Tuning a nanobody against an ascorbate-specific EIIB protein

The target is the EIIB component of an ascorbate-specific phosphotransferase system from the Terrabacteria group of bacteria. Its site is a largely hydrophobic helical face, bordered by charged residues, a strand and a loop.

Target sequence: MKQIKPKLKVLTVCGVGMGSSLILKMTVEDALREAKIDAIVEHSDLSSVKSMSPDIIVAQSMHATEVVGYAPVVISITNFLDKEFVKQEALRLLKEQGWISD

Starting nanobody: QVQLVESGGGLVQAGGSLRLSCAASGIIFSEYVVGWYRQAPGKERELVAGIEPEDGQAYYADSVKGRFTISRDNAKNTVYLQMNSLKPEDTAVYYCAALDDEDTRQKYWGQGTQVTVSS

A model of the two together, with the target as the first chain:
């Protein structure tokens, strides 16, 4: 795997409550590290995400439609601890975006 | 100094139960997101359960959902992981970790406790 766009900016978003964004951040960090994707992961509330210009948003499924268009890549997640789902979706979507290649 | 100390690990037969404890000093655990990770030999560690501050929402990996329960006792500054219906695949060192809501880059880790599930 070759990474075309380095140092990707990733935001985790749950809307309300910083605790759930922190838990999701932990999972996303582990998933991206395991996939060997060079990224910086930060948690964010919904009101701040647009101004931060992220490359990737990982959002709770109930909020995913609210952040469409706020980043080129949006991953919708239902189980915040599903590291494998995040890994597989990131690999798929980043390849589609042209930011990683086989 | 912040210190997290896990206990309650051991050897158990498949189908059995264990309760892990994580006692904290130097922080007020109720103010932290707390997670239980596990790491089997030769594998990446994985987050299996997490709990929000102030007895908030708990979250579980699909592999343990319905079998494991995370909880806190704020009076004892302690977080627990009740593990039921244990499987050989649950064999790992289990670690507790705390994230500060105000400084999300800071993580505190325990030393780990070994859980071994025999078939």
């Amino acid at each position: 795997m070759k990474q075309i766009k380095p140092k990707l900016k990733v935001l985790t978003v749950c809307g309300v409550g910083m605790g759930s964004s922190l838990i999701l951040k932990m999972t996303v960090e582990d998933a991206l590290r395991e996939a060997k994707i060079d990224a910086i992961v930060e948690h964010s509330d919904l009101s701040s995400v647009k101004s931060m210009s992220p490359d990737i948003i990982v959002a709770q499924s109930m909020h995913a439609t609210e952040v469409v268009g706020y980043a080129p890549v949006v991953i919708s997640i239902t189980n915040f601890l599903d590291k494998e789902f995040v890994k597989q979706e990131a690999l798929r979507l980043l390849k589609e975006q042209g930011w990683i290649s086989d | 100094q912040v210190q997290l100390v896990e206990s309650g690990g051991g050897l158990v037969q498949a189908g059995g139960s264990l309760r892990l404890s994580c006692a904290a000093s130097g922080i007020i655990f109720s103010e932290y997101v707390v997670g239980w990770y596990r790491q089997a030999p030769g594998k990446e560690r994985e987050l299996v359960a997490g709990i929000e501050p102030e007895d908030g929402q708990a979250y579980y990996a699909d592999s343990v959902k319905g079998r494991f329960t995370i909880s806190r006792d704020n009076a004892k500054n302690t977080v627990y992981l009740q593990m039921n219906s244990l499987k050989p695949e649950d064999t790992a060192v289990y670690y507790c970790a705390a994230l500060d809501d105000e400084d999300t880059r800071q993580k505190y880790w325990g030393q780990g406790t070994q859980v071994t599930v025999s078939s």

Residues are numbered sequentially along each chain, not by an antibody scheme. All structures and binding effects here are computed, and only experiments could confirm them.

At the start, the nanobody's Val33, Tyr37, Leu47 and Leu99 cover the target's Leu22, Ile23 and Met26, while its framework also reaches the target's loop around Phe80. Each mutant is compared with the baseline, the best design so far.

The first mutant is Gly50Leu + Lys107Tyr, and predicted affinity falls sharply. In the baseline, CDR2's Gly50 only grazes the target's Ile23 and Leu81, while CDR3's Lys107 forms a salt bridge with the target's Glu29. The mutant has no reliable pose. Leucine may crowd the interface and tyrosine cannot supply the positive charge, but the two effects cannot be separated here.

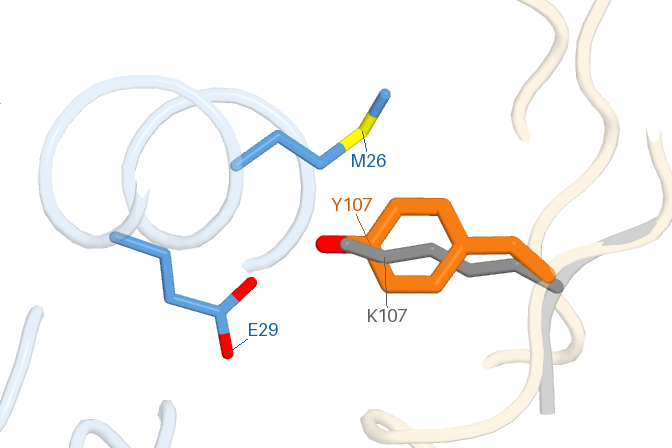
Lys107Tyr laid onto the baseline's pose near the target's Met26 and Glu29, with the old side chain gray, the new one orange and target residues blue. Each close-up shows one of several predicted models, with close polar atoms joined by dashes; a bond that most other predictions lack is treated as absent in the text.

With Glu52Leu + Thr104Asn, the predicted effect is strongly negative. Glu52 in CDR2 lies against the target's Gly19 and Ser20 and hydrogen bonds to the Ser20 backbone. Thr104 in CDR3 touches the target's Leu22 and His43, and its backbone bonds to Lys25. Leucine cannot reproduce the glutamate's hydrogen bond, but without a dependable model neither mutation can be singled out.

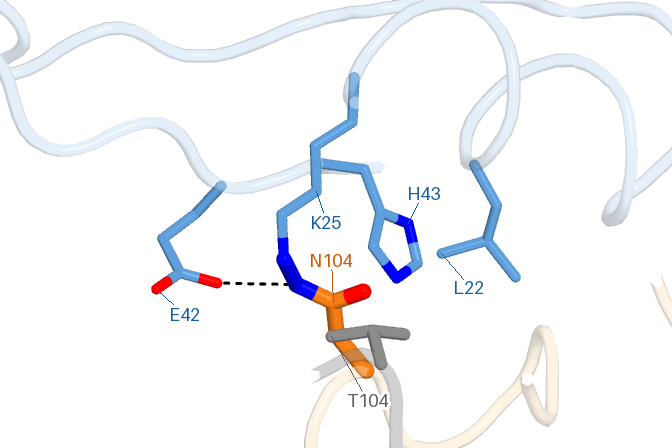
Thr104Asn beside the target's Leu22, Lys25, Glu42 and His43.

Ile51Ala + Thr104Pro decreases predicted affinity greatly. Ile51 in CDR2 has only a marginal contact with the target's Ile23, though it may help support its own loop. Proline at 104 restricts the backbone and removes its amide hydrogen. Either could disturb a binding loop, and the mutant's placement is too uncertain to tell.

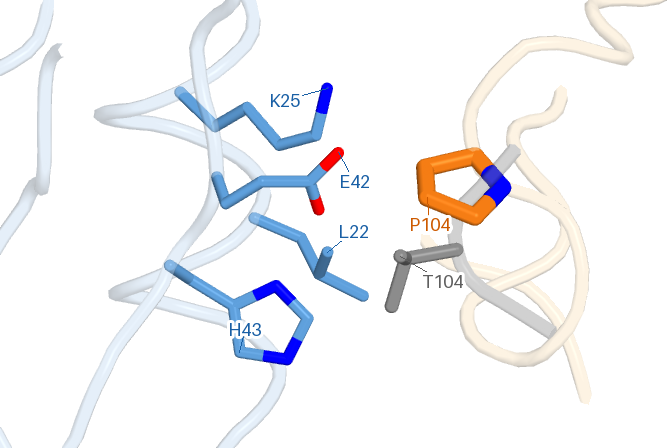
Thr104Pro with the target's Leu22, Lys25, Glu42 and His43.

Next is Lys107Phe, for which predicted affinity falls steeply. A neutral ring replaces the partner of the target's Glu29, and no convincing complex emerges. This single mutation suggests that the starting design relies on that charge pair, which would also fit the earlier mutant carrying tyrosine here.

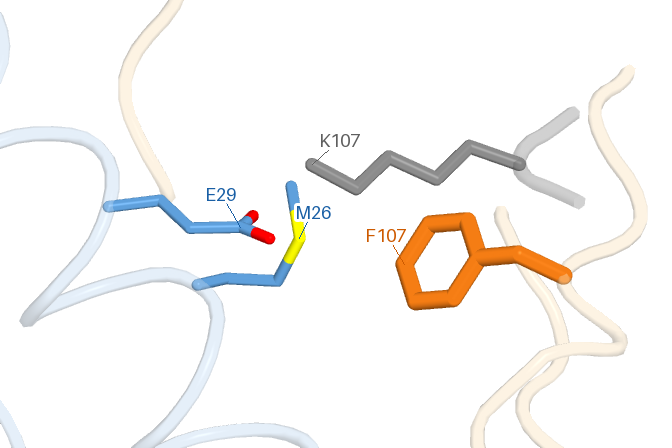
Lys107Phe near the target's Met26 and Glu29.

Asp101Tyr leaves predicted affinity about the same. Aspartate at this CDR3 position rests on the target's Leu22. Tyrosine keeps that contact, reaches Met18 and Gly19, and hydrogen bonds to the Gly19 backbone. A wider footprint does not guarantee a gain, and the baseline keeps Asp101.

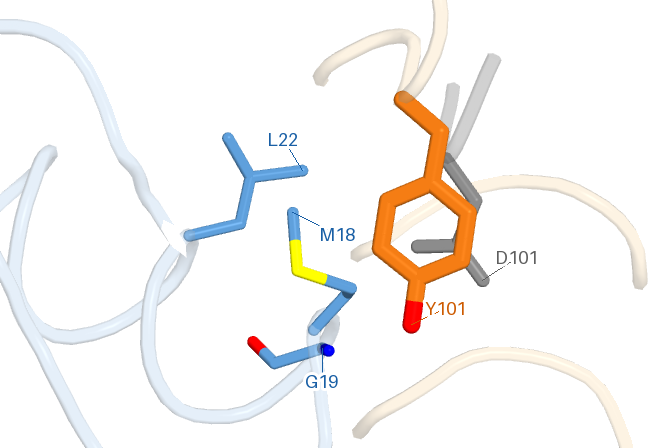
Asp101Tyr beside the target's Met18, Gly19 and Leu22.

For Glu52Tyr, the predicted effect is heavily negative. The glutamate fits against the target's Gly19 and Ser20, whereas the tyrosine mutant finds no trustworthy pose. A bulky ring may be hard to accommodate so close to the target's backbone.

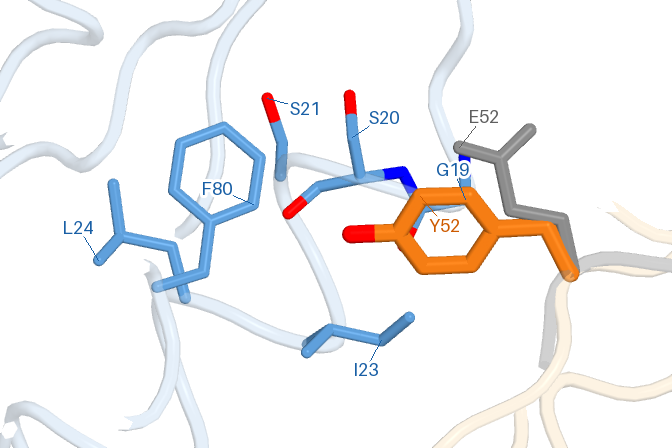
Glu52Tyr laid onto the baseline's pose among the target's Gly19, Ser20, Ser21, Ile23, Leu24 and Phe80.

Predicted affinity decreases with Val33Ile + Asp101Glu. Val33 in CDR1 sits against the target's Gly19, Leu22 and Ile23, and Asp101 also meets Leu22. Each mutation adds just one carbon, yet the complex is no longer modelled with confidence. Crowding is possible, though it cannot be assigned to either position.

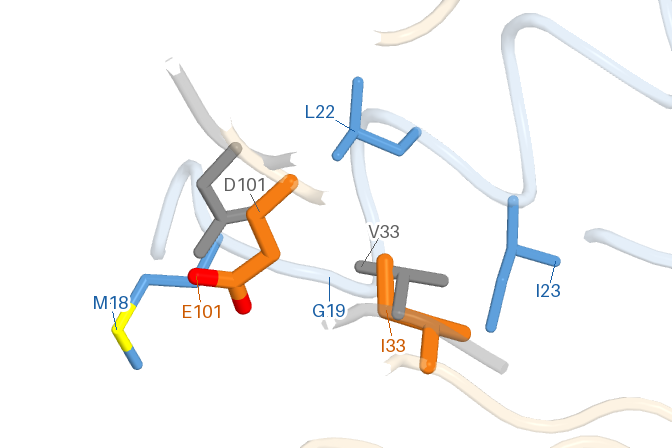
Val33Ile + Asp101Glu with the target's Met18, Gly19, Leu22 and Ile23.

Asp101Val comes next, and predicted affinity rises. Where aspartate presses on the target's Leu22, valine only brushes Leu22 and His43, so added contact does not explain the gain. Removing a charge from a hydrophobic surface may help, although the neutral tyrosine brought no benefit, so compact shape probably matters too. Val101 enters the baseline.

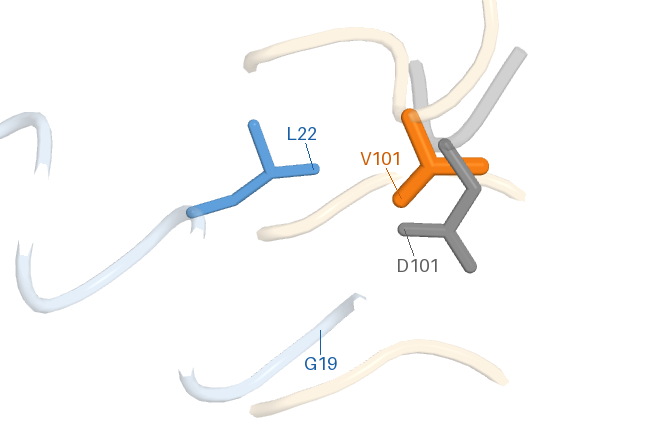
Asp101Val near the target's Gly19 and Leu22.

Thr104Ser increases predicted affinity. Threonine in this baseline contacts the target's Leu22 and His43. Serine gives up His43, stays on Leu22 and hydrogen bonds to Lys25, while the nanobody's Val101 now reaches the target's Met18. Shedding a methyl group while keeping the hydroxyl may let CDR3 settle more comfortably. Ser104 is carried forward.

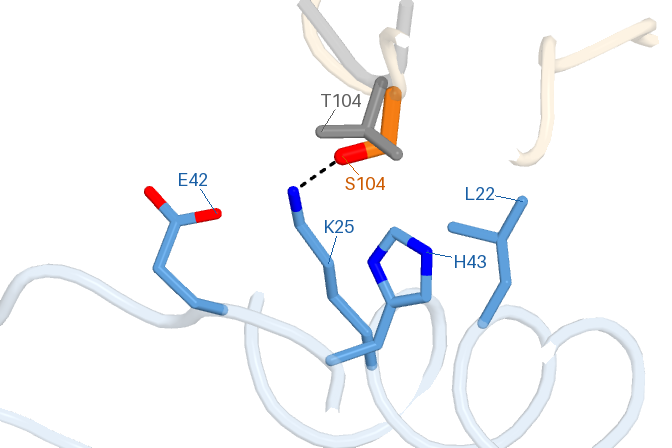
Thr104Ser beside the target's Leu22, Lys25, Glu42 and His43.

With Tyr59Glu + Val101Met, predicted affinity falls a long way. Tyr59 in CDR2 spans the target's Ile23 and Phe80, but glutamate retains only Phe80. Val101 now contacts the target's Met18 and Leu22 and makes a backbone hydrogen bond to His43, whereas methionine lies on Met18 and Gly19 instead. The nanobody's Ser104 also leaves Leu22. Both mutations give up hydrophobic contact, so both may contribute.

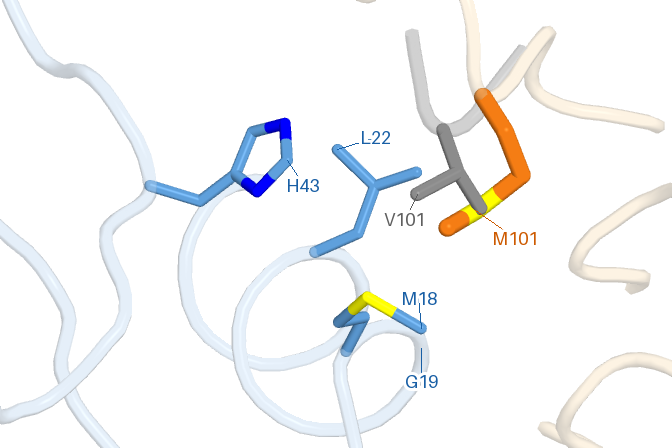
Val101Met with the target's Met18, Gly19, Leu22 and His43.

The predicted effect of Val101Met + Arg105Ile is strongly negative. Methionine again trades the target's Leu22 and His43 for Gly19, and the nanobody's Ser104 again loses Leu22. Neither arginine nor isoleucine at CDR3 position 105 touches the target consistently. The repeated pattern suggests that methionine displaces the loop, though it is never tested alone.

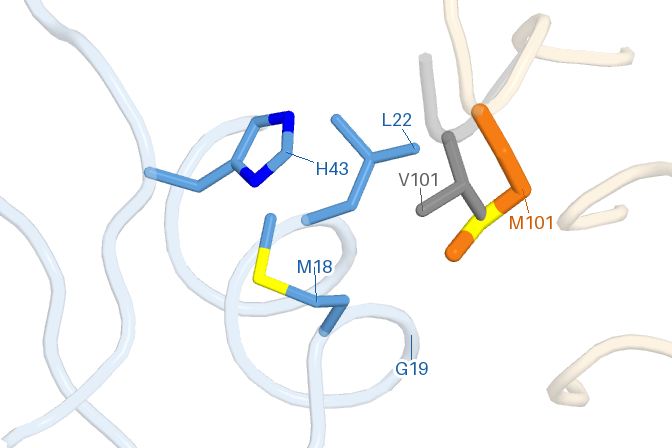
Val101Met near the target's Met18, Gly19, Leu22 and His43.

Tyr59Asn makes predicted affinity fall sharply. The short amide only skims the target's Ile23, Phe80 and Leu81, where the ring had rested firmly on the first two. The nanobody's Glu52 gains a hydrogen bond to the target's Ser20, but its Ala61 loses Leu81, Val101 loses the bond to His43, and Ser104 loses Leu22. Tyr59 appears to help seat the whole interface.

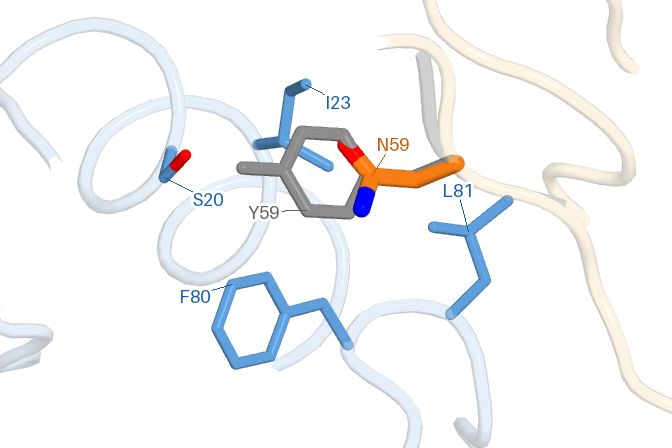
Tyr59Asn among the target's Ser20, Ile23, Phe80 and Leu81.

For Pro53Asp + Leu99Arg, predicted affinity rises. CDR2 position 53 hardly meets the target's Gly19 before or after. In CDR3, Arg99 preserves leucine's packing on the target's Leu22 and Met26 and adds a salt bridge to Glu29. Arginine's hydrocarbon stem and charged tip suit a hydrophobic patch with an acidic edge. That may outweigh its closeness to the target's positive Lys25 and the lost contact between the nanobody's Ala61 and the target's Leu81. Neither mutation is isolated, and both join the baseline.

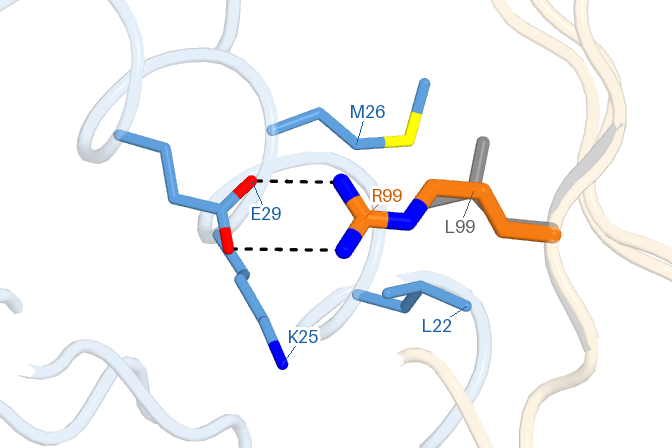
Leu99Arg with the target's Leu22, Lys25, Met26 and Glu29.

Glu52Leu, now on its own, decreases predicted affinity. Leucine keeps the contacts with the target's Gly19 and Ser20 and adds Ile23. The loss despite extra packing suggests that this spot, beside a serine and exposed backbone, prefers a polar partner.

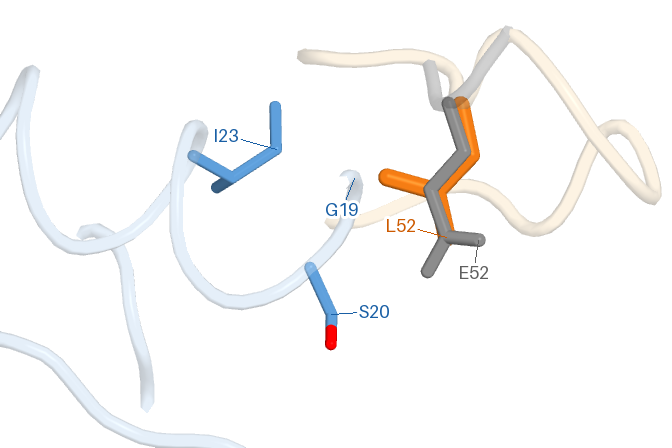
Glu52Leu beside the target's Gly19, Ser20 and Ile23.

With Tyr59Ile, the predicted effect is negative. Isoleucine holds the target's Ile23 and Phe80 and adds Leu81. The nanobody's Ala61 also regains Leu81, and its Glu52 bonds to the target's Ser20 backbone. These contacts do not account for the decline, though a flat aromatic ring may simply fit better than a branched chain.

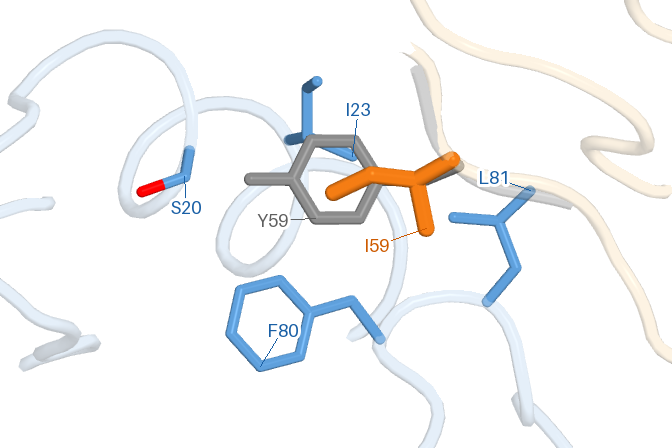
Tyr59Ile near the target's Ser20, Ile23, Phe80 and Leu81.

Predicted affinity is essentially unchanged by Glu52Asp. The shorter acid stays on the target's Gly19 and exchanges packing on Ser20 for a hydrogen bond, while the nanobody's Tyr59 also touches and bonds to Ser20. Both acids seem to suit this polar spot, and the baseline keeps Glu52.

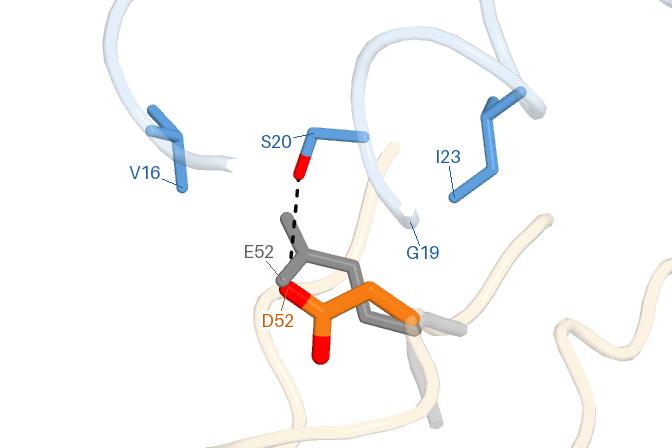
Glu52Asp with the target's Val16, Gly19, Ser20 and Ile23.

Asp53Pro + Arg99Lys decreases predicted affinity greatly. Restoring proline ends the faint contact with the target's Gly19. Lysine, like arginine, covers the target's Leu22 and Met26 and pairs with Glu29, and it no longer sits close to Lys25, but the nanobody's Ser104 slips off Leu22. These modest shifts leave the size of the drop unexplained. Arginine's shape, Asp53 or both could matter.

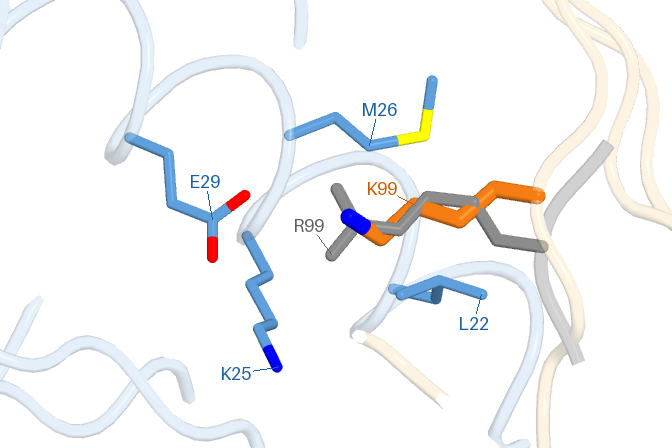
Arg99Lys beside the target's Leu22, Lys25, Met26 and Glu29.

For Tyr59Ser, predicted affinity falls steeply. Serine loses the target's Phe80 and scarcely reaches Ile23 and Leu81. The nanobody's Tyr37 gains a hydrogen bond to the target's Asp30 and its Ala61 regains Leu81, but its Val33, Glu52 and Val101 lose Gly19, Ser20 and Met18, respectively. As with asparagine, a small polar residue here seems to unsettle distant contacts.

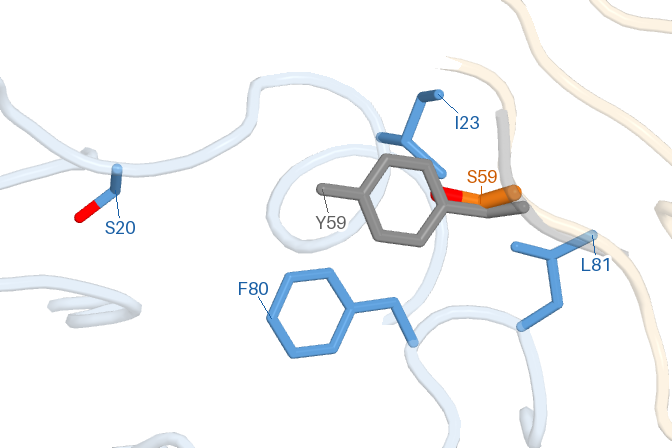
Tyr59Ser among the target's Ser20, Ile23, Phe80 and Leu81.

The best design overall is Pro53Asp + Leu99Arg + Asp101Val + Thr104Ser. Its predicted affinity is far above that of the start, and its interface is modelled with confidence.

Final nanobody: QVQLVESGGGLVQAGGSLRLSCAASGIIFSEYVVGWYRQAPGKERELVAGIEDEDGQAYYADSVKGRFTISRDNAKNTVYLQMNSLKPEDTAVYYCAARDVEDSRQKYWGQGTQVTVSS

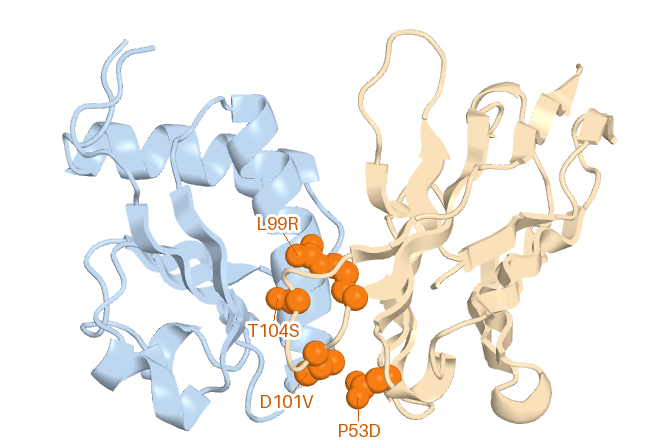
The final complex, with the target pale blue, the nanobody pale orange and side chains that differ from the start as orange spheres.

The predictions favor a binder that covers the target's Leu22, Ile23 and Met26 with nonpolar surface, as the nanobody's Val33, Tyr37, Leu47 and the stem of Arg99 do. They favor tyrosine at nanobody position 59 across the target's Ile23 and Phe80, and an acid at 52 beside Gly19 and Ser20. In CDR3, they favor a compact valine at 101 against the target's Met18 and Leu22, and serine at 104 bonding to Lys25. The target's Glu29 appears to want a positive partner: Lys107 at the start, and Arg99, introduced alongside Asp53, in the final model. The framework's hydrogen bonds to the target's Asn79 and Lys83 persist but are untested.

The predictions argue against small polar residues or isoleucine at nanobody position 59, leucine or tyrosine at 52, aromatic replacements for Lys107 in the starting design and, less certainly, methionine at 101. Side chains matched to the local shape and polarity fare better in these models than ones that merely touch more of the target.